# A minibinder against an Acidobacteriota Toll/interleukin-1 receptor domain-containing protein

Target sequence: MVGKKKVTERYMSYRIFISSAQGDGDLARDLAKRLEKAGLEVLMPAESPGENVVAKINSNLRKADEVIVIFTNNSIDSKSLLFEMGAATSLEKQVTPIIQGVEPEKLPMLIKQMEYVRYSDLERYISKLKQRANVSSEAA

Starting binder: QRRRRLRLGRRFFAALLEEIEDPEAKREARRLADRYLDFLEGGRPGSRDLEEAFRRLFELFAEVFDR

Predicted complex (target, then binder):
């Protein structure tokens, strides 16, 4: 007896995990608000004392359909963010670096070679993201 | 393509490994990264072994790079 899911629940949304360094929390929260207004579901890292931060990051990376990683001059050297990009890529997630205020020549080499998004281009990116969310929802 | 993304993931970890100066830490990080990636290739993303491999690798990189 094969139990196939006949219908993916229609309220399942395209899930986005936003990864950012501690000093970029306001930027991450502003982006999350914009994505939620666009109808997208946002997964945030653990914020409560006592919550297992590492387990939460792992869970969010595995639940996400797309992982956004925010880089600023505060976080451009963050190896934790590069680690999360490597993990997300290895999990076959769509990974999008969003860059705010960093000169292209200062980006890590692997990020320079990716289709990164400048924060000033967020509206165009959000439009593309909504299109991906529609395709993902219908392919399910 | 799935296998292409696994190869790209390995390149991220390889780039991180090259930035570790302490040879003992680099060797341990390589071992943990290889183990994590091997679990992902095995197709069991929800196993406790995969979760533990992620945790150990994450914590090692945090210790090495977090000042």
């Amino acid at each position: 007896m094969v139990g196939k899911k006949k219908v993916t629940e229609r309220y399942m949304s395209y899930r986005i995990f936003i990864s950012s360094a501690q000093g970029d929390g306001d930027l991450a929260r502003d982006l999350a608000k914009r994505l939620e207004k666009a109808g997208l579901e946002v997964l945030m890292p653990a914020e409560s004392p006592g919550e297992n931060v590492v387990a939460k990051i792992n869970s969010n990376l595995r639940k996400a359909d797309e992982v956004i990683v925010i880089f600023t001059n505060n976080s451009i050297d963050s190896k934790s963010l590069l680690f999360e990009m490597g993990a997300a890529t290895s999990l076959e997630k769509q990974v999008t670096p969003i860059i705010q205020g960093v000169e292209p020549e200062k980006l890590p080499m692997l990020i320079k070679q990716m289709e990164y998004v400048r924060y000033s281009d967020l509206e165009r990116y959000i439009s593309k993201l909504k299109q991906r969310a529609n395709v993902s929802s219908e392919a399910a | 393509q799935r296998r292409r993304r696994l190869r790209l993931g390995r390149r991220f970890f390889a780039a991180l490994l090259e930035e570790i100066e302490d040879p003992e830490a680099k060797r341990e990080a390589r071992r943990l990264a290889d183990r994590y990636l091997d679990f992902l290739e095995g197709g069991r993303p929800g196993s406790r072994d995969l979760e533990e491999a992620f945790r150990r690798l994450f914590e090692l990189f945090a210790e090495v790079f977090d000042r």

Every structure described here, and every gain, loss or lack of change in binding, was computed rather than measured.

## Helices 2 and 3 and the neighbouring loops

The first variant, L40K in binder helix 2, was predicted to destabilize the complex. The leucine had rested against target S90 and L91, whereas the lysine found no lasting partner, probably because a charged side chain suited that partly nonpolar patch poorly. The starting design remained the incumbent.

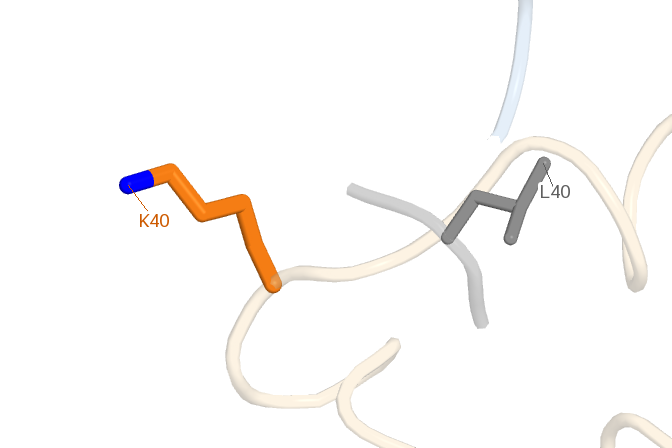
L40K, with the old binder laid onto the new pose, the old side chain gray and the new one orange; target residues, blue in close-ups, were too distant to draw. Here and below, any dashes link polar atoms that lie close in one sampled model; some don't hold up in repeat predictions, and the text doesn't count them.

With F61H in helix 3, predicted binding was much weaker. The phenylalanine had lain against target F83, and with histidine the binder could not be placed reliably. A smaller, more polar ring was apparently a poor substitute.

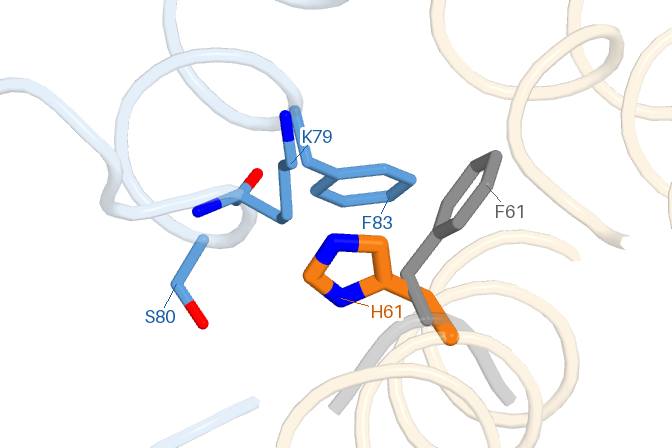
F61H with target K79, S80 and F83.

F65W, in the loop after helix 3, reduced predicted binding. Both rings touched target K79, so the larger one gained no new partner, but the contacts did not explain the loss.

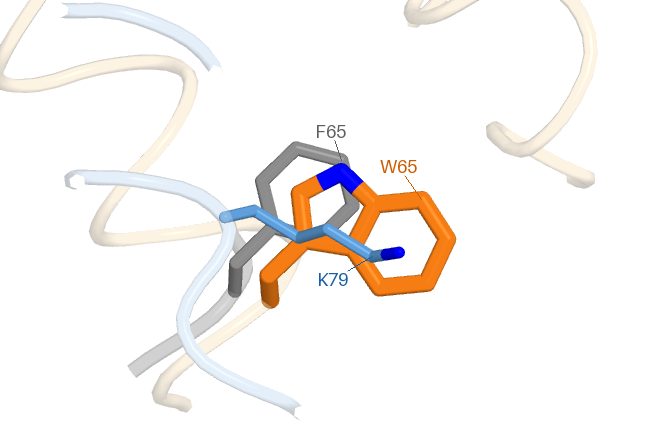
F65W with target K79.

Together, L8I, R11K, P45I and L57V were predicted to be roughly neutral, and were not kept. In helix 1, I8 and K11 firmed up marginal contacts with target T89 and L110, respectively. Binder loop position 45 stayed clear of the target, and V57 in helix 3 met target F83 as the leucine had.

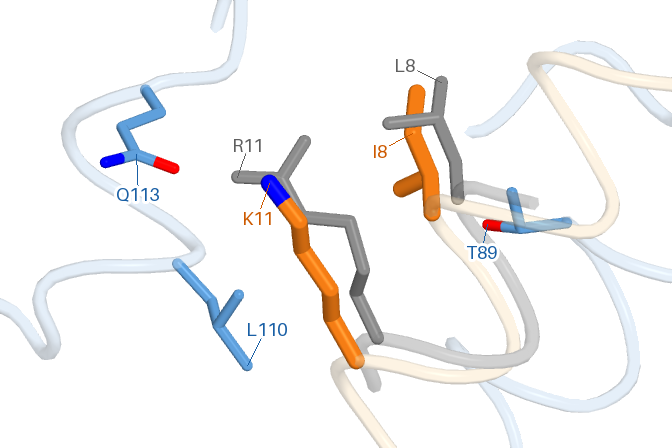
R11K and L8I with target T89, L110 and Q113.

The loop mutation G46I was predicted to be deleterious. Isoleucine reached target R62, where glycine had made no lasting contact, but losing glycine's backbone freedom may have cost more than this returned.

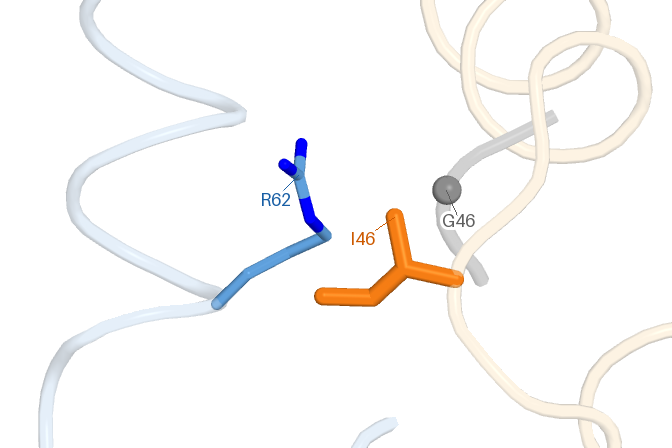
G46I with target R62.

## The hydrophobic centre and its polar edge

L16V in helix 1 sharply reduced predicted binding. Leucine had spanned target K79, L82 and F83, while the shorter, beta-branched valine reached only L82. New contacts elsewhere, including binder R67 with target S80, did not compensate, suggesting that reach mattered here.

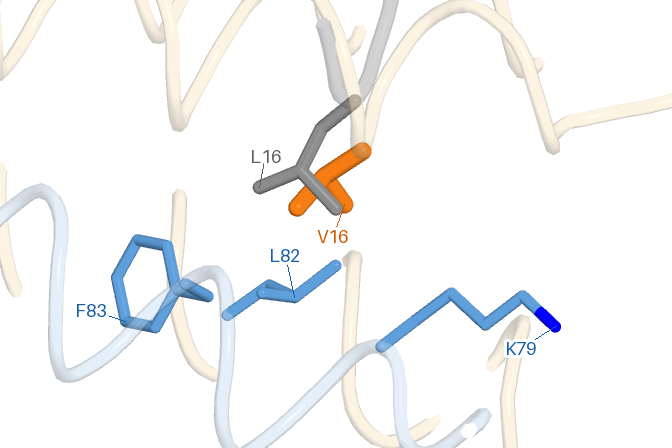
L16V with target K79, L82 and F83.

E51D in helix 3 improved predicted binding and became the incumbent. Glutamate had only grazed target N58, whereas aspartate formed a hydrogen bond to it and a salt bridge with target R62. As the charge was the same, the shorter side chain probably positioned its carboxylate better.

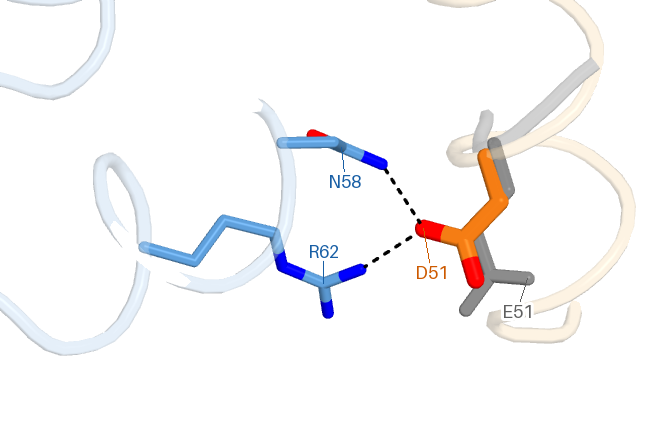
E51D with target N58 and R62.

Y36L in helix 2 was predicted to destabilize the complex severely. Tyrosine had leaned on target A87, and leucine held no steady contact. Although binder F54 picked up target A87, the missing ring may have left a gap or disturbed the binder's own packing.

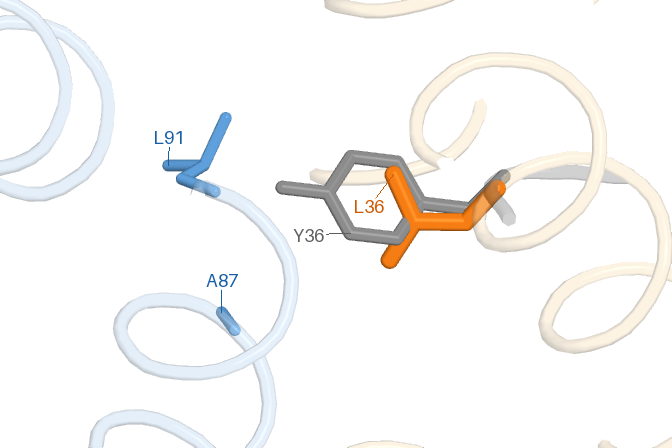
Y36L with target A87 and L91.

A variant combining L16F, L40N, D51Y and F54S had far weaker predicted binding, and no dependable bound arrangement emerged. It altered the leucines facing target F83 and L91, removed the charge paired with target R62, and took away the ring covering target V54, N58, L61 and F83. No single mutation could be blamed.

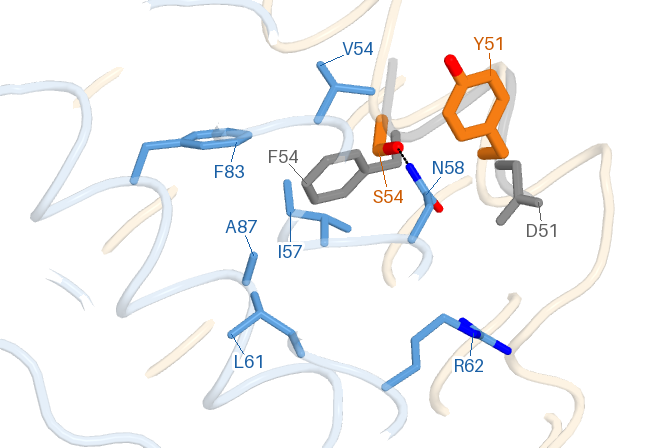
F54S and D51Y with target V54, N58, L61, R62 and F83.

## Behind the contact face

L60A in helix 3 was predicted to stabilize the complex, and joined E51D in the incumbent. Neither side chain held a contact with the target, but binder F65 now also reached target S80 and F83. The effect was presumably indirect, with less bulk letting the end of the binder settle differently.

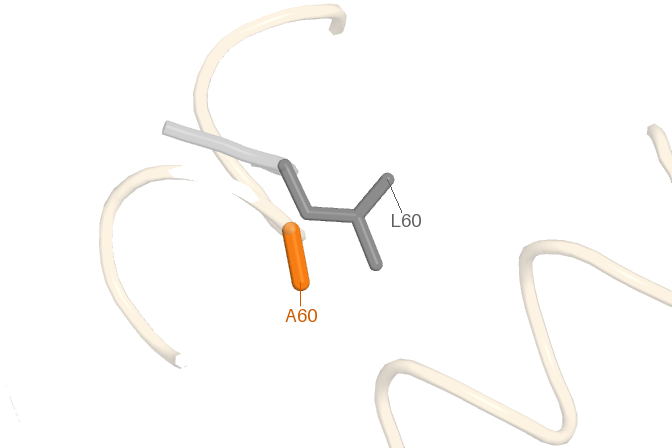
L60A, with no target residue near enough to draw.

L32A in helix 2 left predicted binding essentially unchanged and was not carried forward. This position also made no lasting target contact before or after, and here no contacts were gained elsewhere.

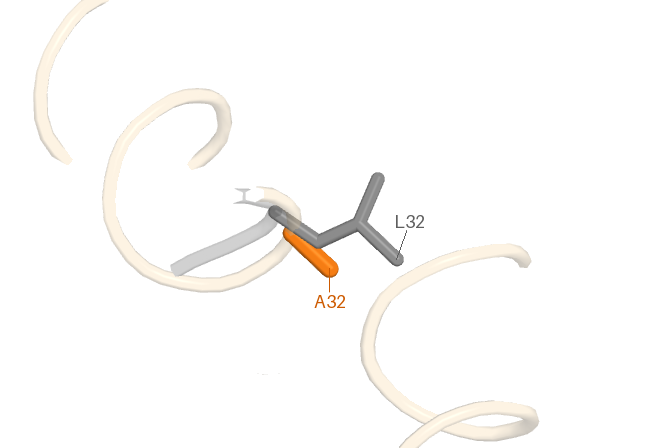
L32A, with no target residue near enough to draw.

## Around target F83 and along helix 1

Predicted binding was weaker with F54L in helix 3. Leucine retained target N58 and F83 but lost target V54 and L61, and a new hydrogen bond from binder Y36 to the backbone of target A87 did not offset this. The broad ring seemed better able to cover the whole patch.

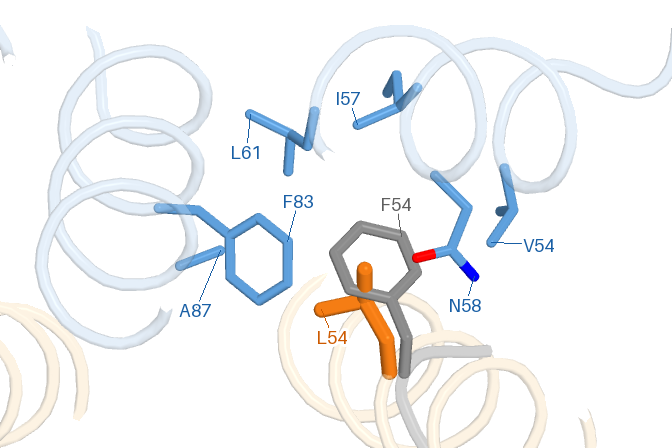
F54L with target V54, N58, L61 and F83.

The combination of R5A, L8Q, F12I and F58Y was predicted to be beneficial and became the incumbent. In helix 1, A5 kept target E92 but lost target T89, which Q8 still touched. Binder I12 retained target L82, G86 and L110 while giving up target M85. In helix 3, Y58 met target V54, I57 and F83 just as phenylalanine had.

Elsewhere, binder R2 exchanged its salt bridge with target E92 for a backbone hydrogen bond, binder F13 gained target A87, and binder R11 left target L110. Smaller side chains may have let helix 1 reseat, but no mutation was tested alone.

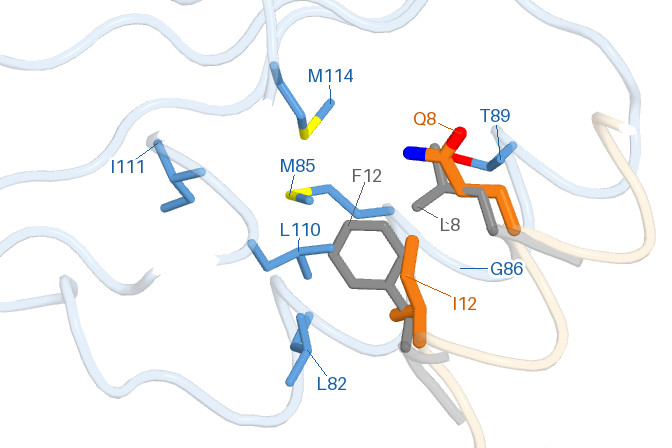
F12I and L8Q with target L82, M85, G86, T89 and L110.

Y36K, L40Q, L57P and F61L together were predicted to be strongly deleterious, leaving the binder's placement uncertain. Binder Y36 had by then only skimmed the target, but L40 had covered target S90 and L91, and L57 and F61 had pressed on target F83. Lost hydrophobic packing and a proline within helix 3 were both plausible causes.

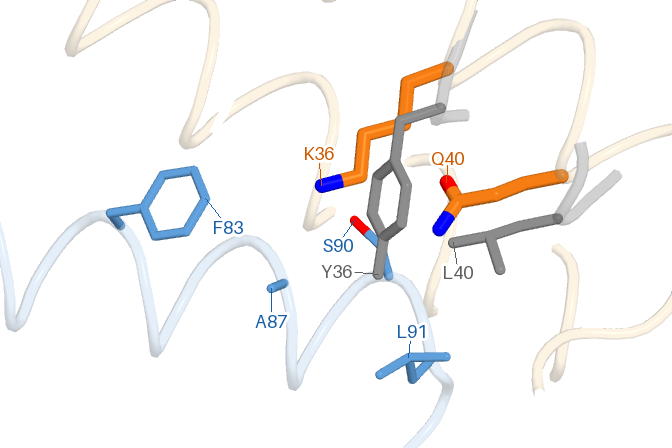
L40Q and Y36K, laid onto the earlier design's pose, with target F83, A87, S90 and L91.

With R2H, R11F, F54L and R55W, predicted binding was greatly reduced. Binder H2 preserved the backbone hydrogen bond to target E92, F11 found no partner where arginine had brushed target Q113, and W55 added target N52 to its contact with target V54. Binder L54 lost target I57 and L61, and binder Y58 also lost target I57. F54L probably contributed, given its earlier result alone, but the others' share was unresolved.

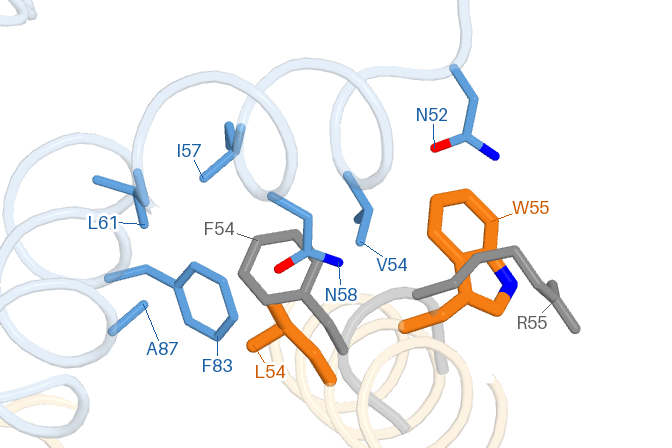
F54L and R55W with target N52, V54, I57, L61 and F83.

F13L in helix 1 was predicted to destabilize the complex. The ring had extended across target F83, G86 and A87, while leucine touched only F83. Glycine and alanine leave a shallow surface on a helix, which a flat ring probably filled better.

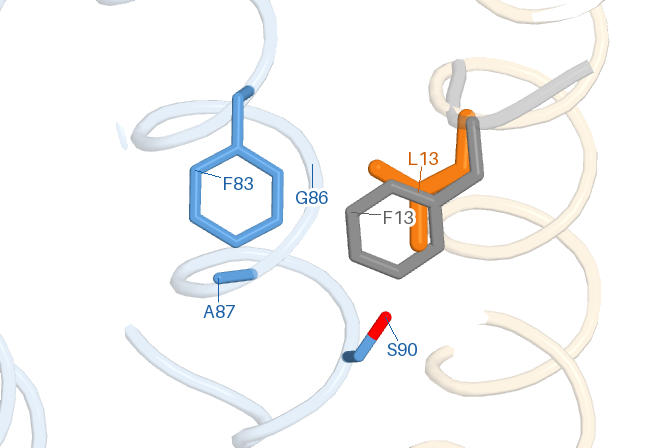
F13L with target F83, G86, A87 and S90.

## The interface as a whole

The best design carried R5A, L8Q, F12I, E51D, F58Y and L60A. Its predicted binding was far stronger than that of the start, and its interface was modelled with confidence.

Final binder: QRRRALRQGRRIFAALLEEIEDPEAKREARRLADRYLDFLEGGRPGSRDLDEAFRRLYEAFAEVFDR

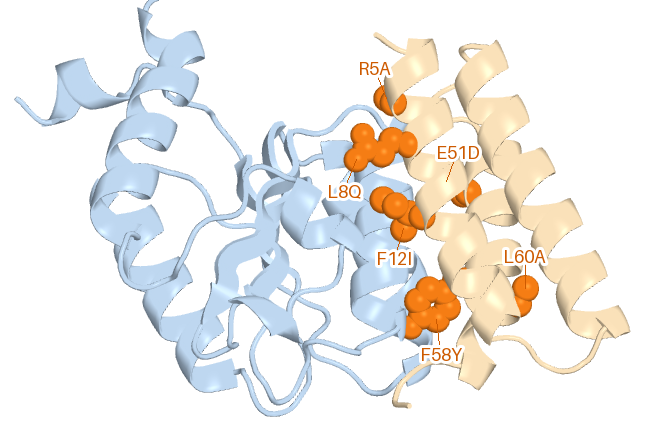
The final complex, with the target pale blue, the binder pale orange and side chains that differ from the start as orange spheres.

The predictions favored a hydrophobic enclosure for target F83, built from binder F13, L16, F54, L57, Y58, F61 and F65. Phenylalanine did better than leucine at binder positions 13 and 54, histidine at 61 and tryptophan at 65, while position 16 preferred leucine to the shorter valine. Valine at 57, tyrosine at 58 and isoleucine at nearby 12 were accommodated, though tested only in combinations.

Around that centre, the predictions favored aspartate at binder position 51 for target N58 and R62, leucine at 40 for target S90 and L91, tyrosine at 36, and a small alanine at 60 behind the contact face. Binder E19 paired with target K79 and binder R2 hydrogen-bonded to target E92, although neither was tested alone. The changes to avoid, on this computed evidence, were shrinking the side chains at binder positions 13, 16, 36 or 54, placing lysine at 40 or a polar ring at 61, and replacing the loop glycine at 46 with a bulky, branched residue.